Engineer: The target is a dienelactone hydrolase domain-containing protein from the Terrabacteria group, possibly just one domain of it: MVGFCFGGGITWRVATQMPELKAAVPFYGPNPPLEDVPNVKAAILAMYGGTDTRINAGIPAVEDALKKNNKTFEKMIYDGAGHAFNNDTGGSYNANAAKDAWTKTLAWFEKYLRA

The starting design is a 90-residue minibinder: RRVLFSDDLPDEVLSDDELIRLLSSLAGAIVIVLAPDDDDDPMSPAEMRRFIRRKAESLADVFPDRVFRPRRFRTADGRSVVIAASRRLR

A model of the two together, with the target as the first chain:
Amino acid sequence: MVGFCFGGGITWRVATQMPELKAAVPFYGPNPPLEDVPNVKAAILAMYGGTDTRINAGIPAVEDALKKNNKTFEKMIYDGAGHAFNNDTGGSYNANAAKDAWTKTLAWFEKYLRA
Amino acid sequence: RRVLFSDDLPDEVLSDDELIRLLSSLAGAIVIVLAPDDDDDPMSPAEMRRFIRRKAESLADVFPDRVFRPRRFRTADGRSVVIAASRRLR
């Protein structure tokens, strides 16, 4: 599952509630309830913009919870990119970050959906 | 051609919990969830369709045995959501 903005937050929450989910890629999504992180079974690749201070304030807490529970977790923080950097219709679009993040998303799905 | 989009009816309204339950029922699917932040990153319906189509086509190139069917929803607080879920071709 891949989700964007509020949909990134929904992707996080589904990852805490769906044990059959194999891979999840939240883009600039707010954290799920941290008490639910032990329920995660999916391999998580989380995408963040480096200037997205509101969302990024939550990264240390969610990363710590995932690591404490031995979950498969990676993140990308794109320096110079803001919130919604993958939205090619908006003023926050960052072409280099968007291309790299989507390439990594496809690779993550190939790794964990074809395994 | 692997993305089938309908524009003919008002969006179904779901609570956040109903939305998560729906998404959690899609076992075996590849799913794209687009829900823009209304204040920070507004998107028109046409922009949402183009975004979803591009992402779904990109996924279908990597997973050519899948077709994506976007559906539109709203949350109870009026947020626009598009979910594109895959189905395997036989």

How does it sit?

Analyst: All structures and binding changes here come from computation, not experiment. The binder's second strand pairs with the target's V2 and F4 through backbone hydrogen bonds. Its first helix lies against target I10, R13 and V14, and its second against W102, L106 and F109. An acidic loop between that strand and the second helix reaches target R54, H83 and N87.

Engineer: Take L4→R + D11→E + A76→R, all in binder loops. What happens?

Analyst: Predicted binding is unchanged. None of these positions holds a steady target contact before or after, which probably explains the tolerance. The starting design remains the current lead.

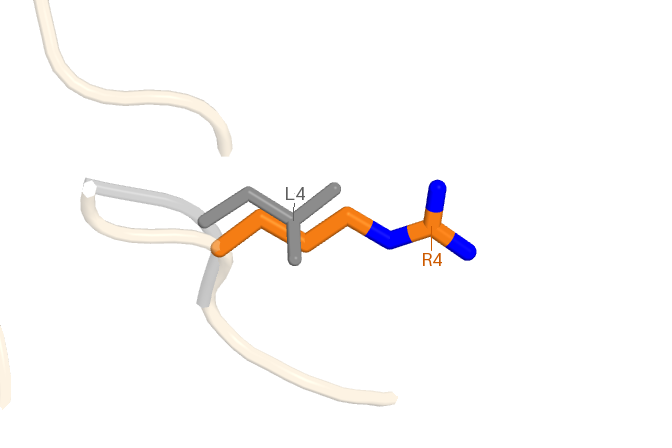
L4→R, with no target residue near enough to draw; close-ups show old side chains in gray, new ones in orange and target residues in blue. Here and below, any dashes link polar atoms that lie close in one sampled model; the description keeps to bonds found in a majority of the models.

Engineer: What about the loop mutations D41→Y + F63→E?

Analyst: Predicted binding is far weaker. Binder F63 nestles against target F109, E110, L113 and R114, whereas glutamate finds no steady contact, and neighboring V62 loses its hold on E110 and R114. Tyrosine at 41 leans on target H83 and A84 but gives up aspartate's hydrogen bond to N87. Either mutation could be costly.

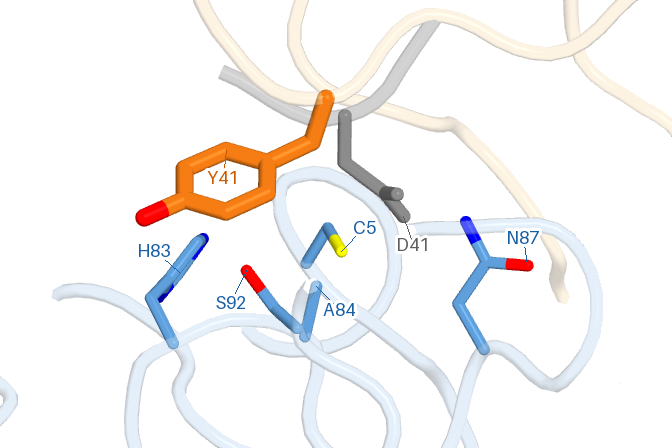
D41→Y near target H83, A84 and N87.

Engineer: And A35→G + S58→N, in the second strand and second helix?

Analyst: The pair scores below the current lead. Asparagine keeps serine's hydrogen bond to target W102, but glycine loses alanine's backbone bonds to F6 and G7. Binder D37 also lets go of target F6, R54 and H83. Glycine's flexibility may loosen the end of the strand.

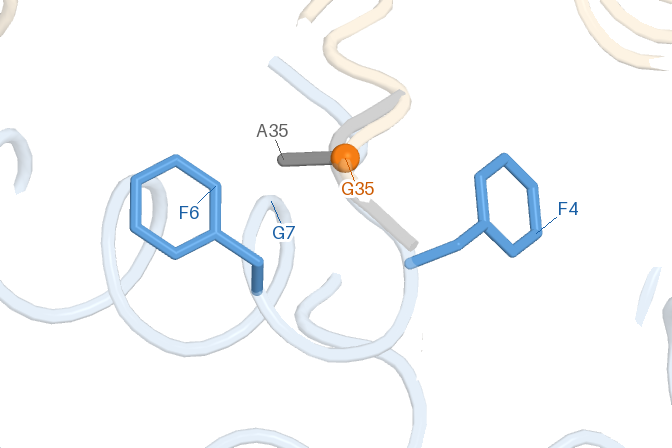
A35→G beside target F4, F6 and G7.

Engineer: How does S24→D + V62→A + R79→H fare?

Analyst: It is expected to reduce affinity. In the first helix, binder S24 rests on target M18, while aspartate puts a negative charge near target E20. Alanine at 62 keeps the backbone bond to R114 but no longer reaches L106 or E110. Histidine, on the fourth strand, still touches target F6. Repulsion and lost packing are both plausible causes.

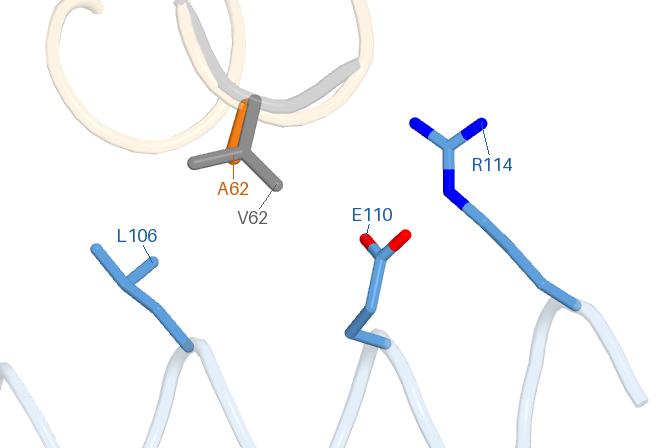
V62→A with target L106, E110 and R114.

Engineer: What does D37→Y + S58→V do?

Analyst: The predicted effect is negative. The binder's loop residue D37 forms a salt bridge with target R54 and hydrogen bonds with H83 and the F6 backbone; tyrosine merely lies against C5, F6 and H83. Valine touches target W102 and L106 but cannot make serine's hydrogen bond. Nonpolar contact seems a poor substitute for these polar links.

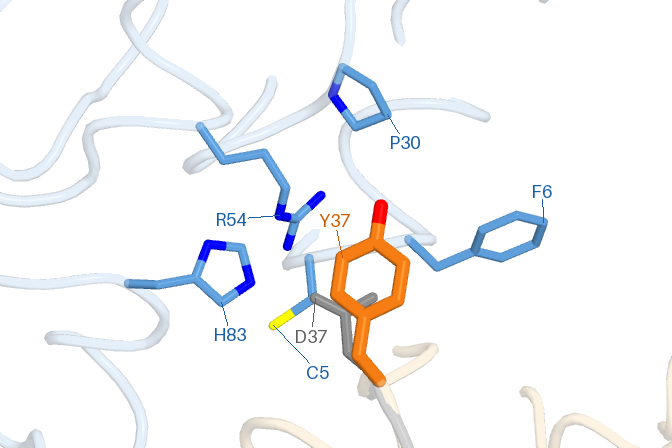
D37→Y among target C5, F6, R54 and H83.

Engineer: Suppose the loops get A27→P + A76→D + L89→A?

Analyst: That scores level with the current lead, which stays. Binder position 27 only grazes target M18 either way, and the others remain off the interface.

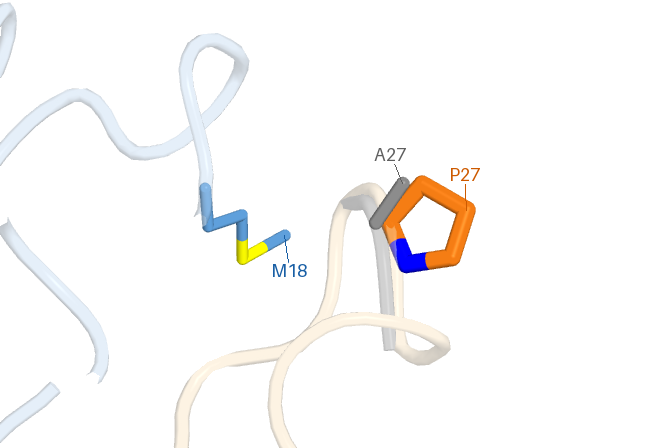
A27→P near target M18.

Engineer: And I32→Y + R50→L + V62→M?

Analyst: This scores far below the current lead. Tyrosine on the pairing strand adds target F4 and W102 to isoleucine's contact with V2. In the second helix, methionine keeps valine's partners, and leucine loses only a faint touch on target T89. The contacts don't explain so large a drop, though crowding is possible.

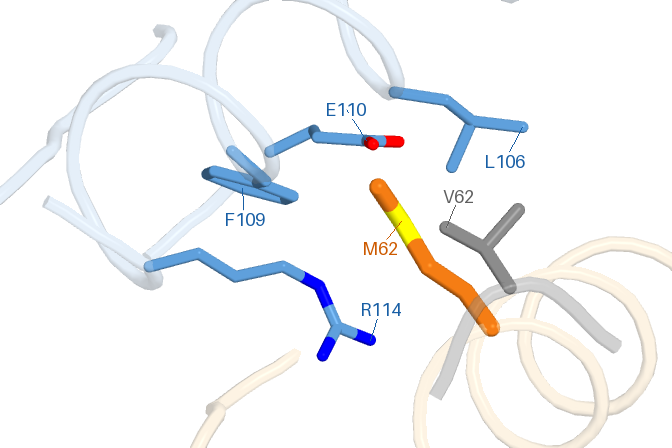
V62→M against target L106, F109, E110 and R114.

Engineer: What comes of D41→P + L59→W?

Analyst: Predicted binding is sharply reduced. Proline abandons target A84 and N87, and binder D40 loses its salt bridge to target R54. In the second helix, L59 fits against target W102, L106 and F109, but tryptophan loses W102. The loop may be distorted, the ring too bulky, or both.

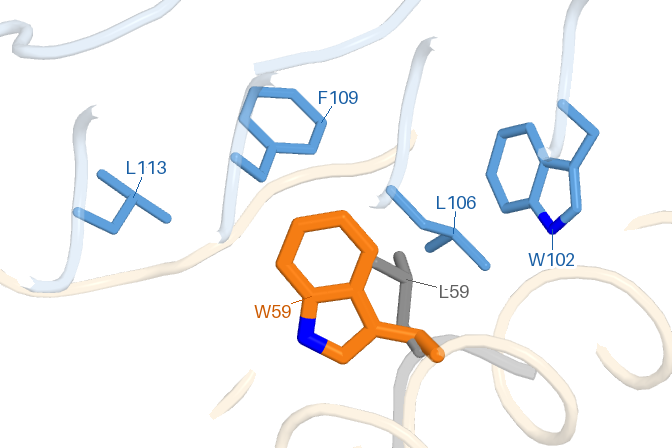
L59→W with target W102, L106, F109 and L113.

Engineer: How about I20→V + L34→A, in the first helix and pairing strand?

Analyst: Predicted binding is about the same, so neither is kept. Valine still covers target I10, R13 and V14 and adds Q17, while binder L34 had only brushed F4. Binder D37 loses its links to target F6 and R54 here, so those may be dispensable, or offset by new packing around F6.

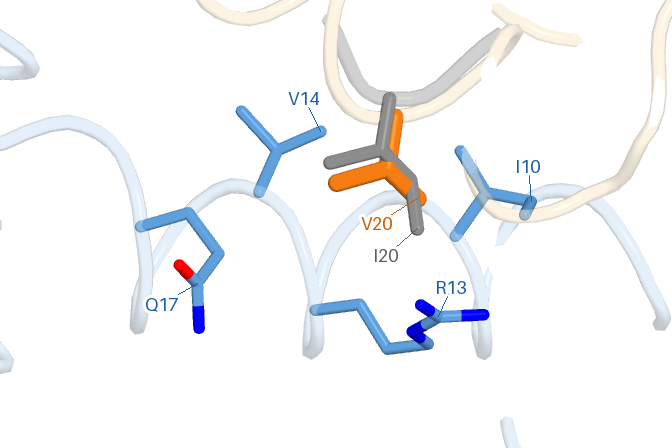
I20→V facing target I10, R13, V14 and Q17.

Engineer: What follows from L26→P + R54→M on the binder?

Analyst: Predicted binding is weaker. The binder's R54, in the second helix, forms a salt bridge with target D88, which uncharged methionine cannot do. Loop position 26 skims target M18 either way. The lost charge pair is a likely cause, though proline could also constrain the loop.

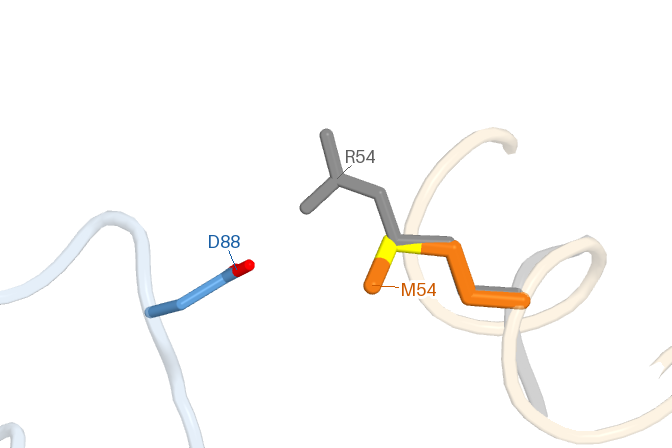
Binder R54→M near target D88.

Engineer: And I32→E + R54→F?

Analyst: These are expected to reduce affinity. Phenylalanine makes no steady contact, so the bridge to target D88 disappears again. Glutamate still touches target V2, but brings a charge to a nonpolar spot. Both replacements of binder R54 point to a useful positive charge, although neither comes alone.

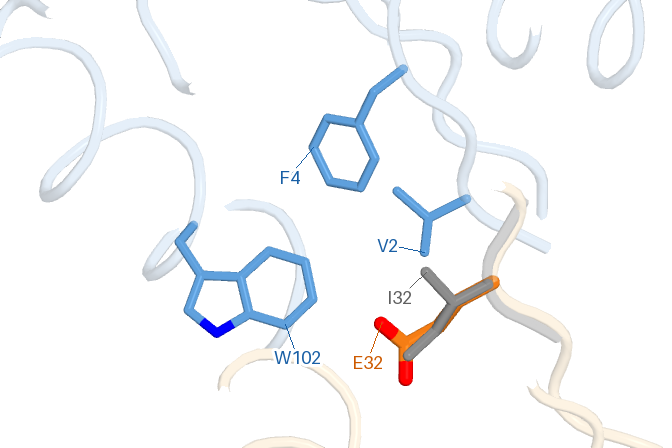
I32→E with target V2, F4 and W102.

Engineer: What about L26→V + F63→L, both in loops?

Analyst: The predicted effect is strongly negative. Valine, like the leucine it replaces, hardly meets target M18. Leucine at 63 loses phenylalanine's whole seat on target F109, E110, L113 and R114. Since glutamate loses it too, I infer that this site needs the broad aromatic ring, beyond simple hydrophobicity.

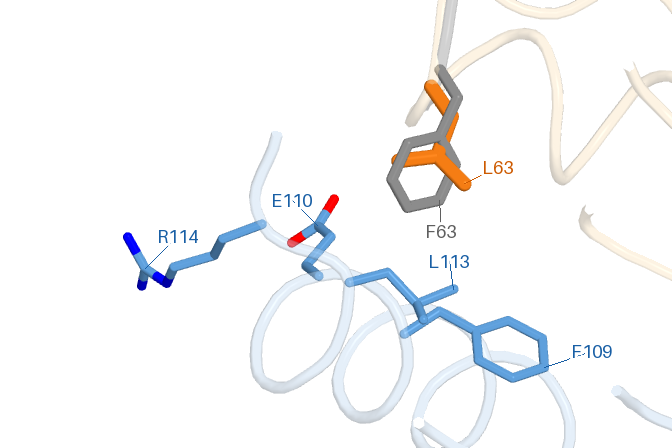
F63→L beside target F109, E110, L113 and R114.

Engineer: Where does A27→K + E47→D land?

Analyst: It scores above the starting design and becomes the current lead. Alanine at loop position 27 only grazes target M18, while lysine extends to target E20 and forms a salt bridge. Aspartate in the second helix keeps glutamate's contact with target T89. The new charge pair is the likelier explanation, though this step doesn't separate them.

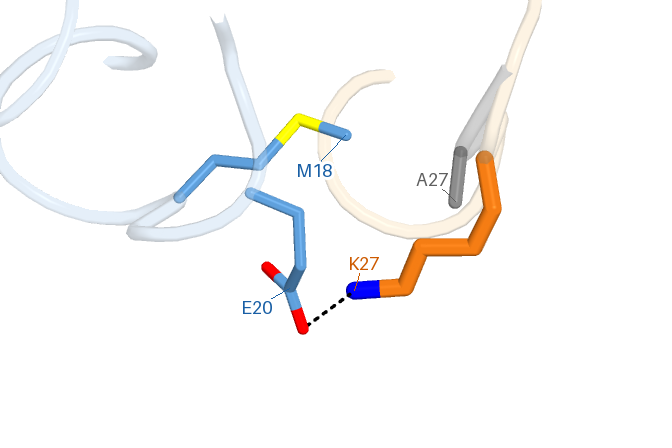
A27→K with target M18 and E20.

Engineer: On that background, what does I20→V + D40→E + R90→Q do?

Analyst: Predicted binding is improved, and all three carry forward into the current lead. Binder D40 had drifted to the edge of target R54's reach; the longer glutamate forms the salt bridge and rests on H83. Valine keeps target I10, R13 and V14 but drops Q17, and the binder's terminal residue stays off the interface. Valine was part of a neutral step earlier, so glutamate's reach plausibly helps.

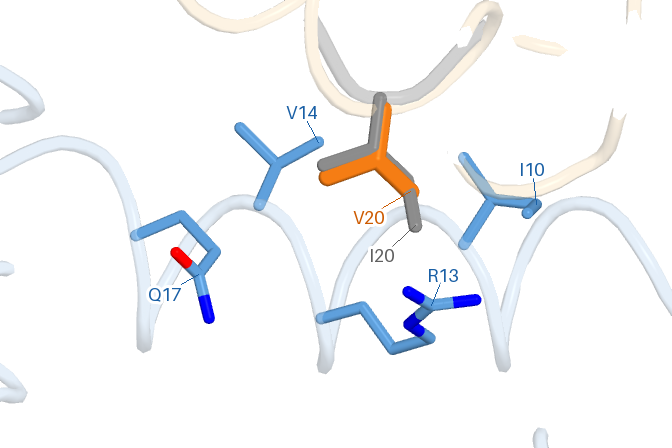
I20→V against target I10, R13, V14 and Q17.

Engineer: And M43→I + S58→T + R79→K?

Analyst: That scores below the current lead. The binder's loop residue M43 lies on target N87, which the shorter, branched isoleucine scarcely reaches. Threonine keeps the hydrogen bond to target W102 but loses serine's packing there, and lysine retains F6. Small losses of fit may add up.

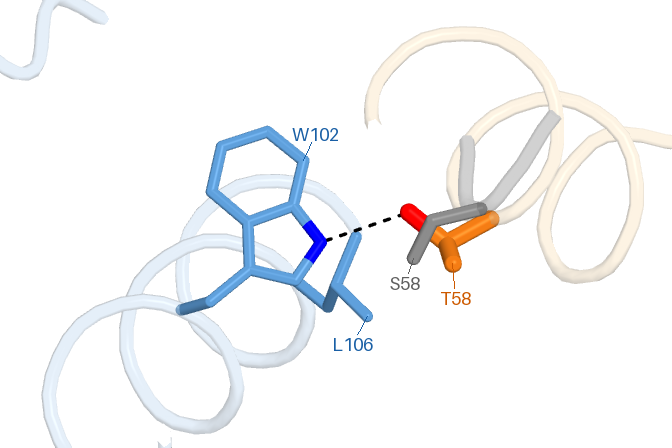
S58→T near target W102 and L106.

Engineer: How does D16→Y + D17→W + P36→Y turn out?

Analyst: Predicted binding is reduced. In the first helix, tyrosine turns a glancing contact into packing on target F6, I10 and R13, while tryptophan touches R13 and Q17 but forfeits aspartate's salt bridge to R13. Loop position 36 loses a faint contact with target C5. Binder V20 leaves target I10 and V14, and A35 loses its backbone bond to F6, suggesting the rings disturb the fit.

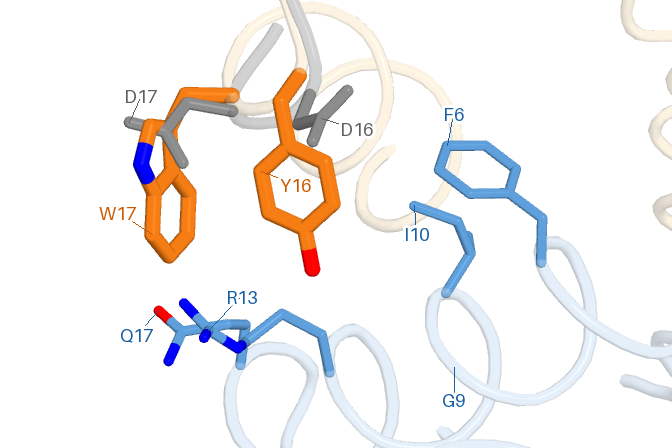
D16→Y + D17→W with target F6, I10, R13 and Q17.

Engineer: What of D16→P + T75→V?

Analyst: The predicted effect is negative. Proline now touches target F6, and position 75, on the third strand, only brushes F6 with either side chain. The contacts offer no clear reason, though proline may strain the first helix.

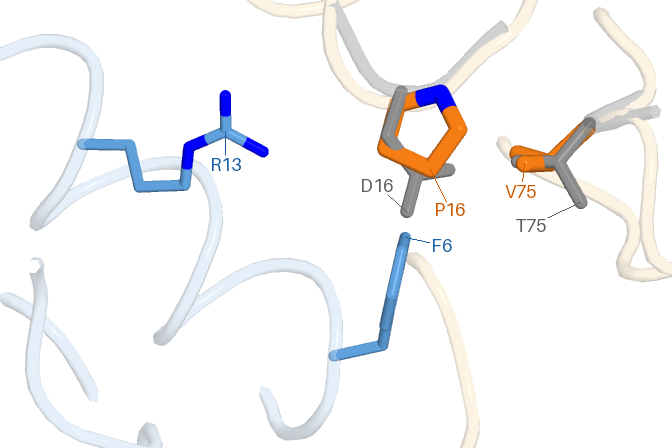
D16→P + T75→V near target F6 and R13.

Engineer: Which design comes out best overall?

Analyst: The one carrying I20→V + A27→K + D40→E + E47→D + R90→Q. It scores above the start, with a confidently predicted interface: RRVLFSDDLPDEVLSDDELVRLLSSLKGAIVIVLAPDDDEDPMSPADMRRFIRRKAESLADVFPDRVFRPRRFRTADGRSVVIAASRRLQ

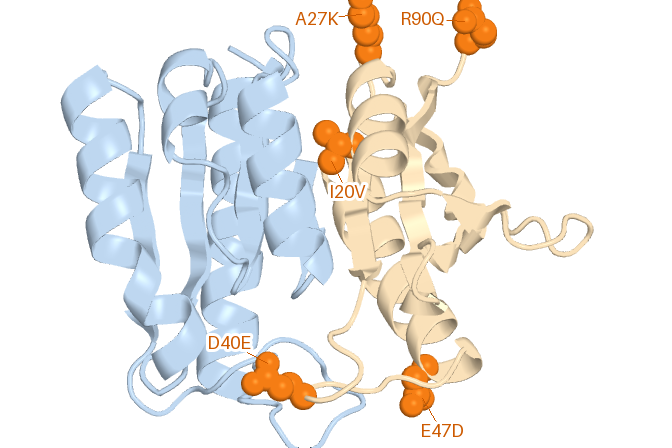
The final complex, with the target pale blue, the binder pale orange and side chains that differ from the start as orange spheres.

Engineer: So what does this target want from a binder?

Analyst: The predictions favor a paired strand with close-fitting hydrophobic groups on either side. Binder V31, V33 and A35 supply backbone bonds, with isoleucine at 32 against target V2. Isoleucine or valine at binder 20 covers target I10 and V14, while L59, V62 and especially the aromatic F63 cover the helix running from W102 to R114. Small, polar S58 suits target W102.

Around that core, they favor complementary charges: binder D17 for target R13, K27 for E20, E40 and perhaps D37 for target R54, and the binder's own R54 for D88. Binder D41 hydrogen bonds to target N87. They disfavor an acid near target E20, glycine at binder 35, and bulky rings replacing snug or charged side chains. Since every step combines mutations, each single-position preference remains an inference.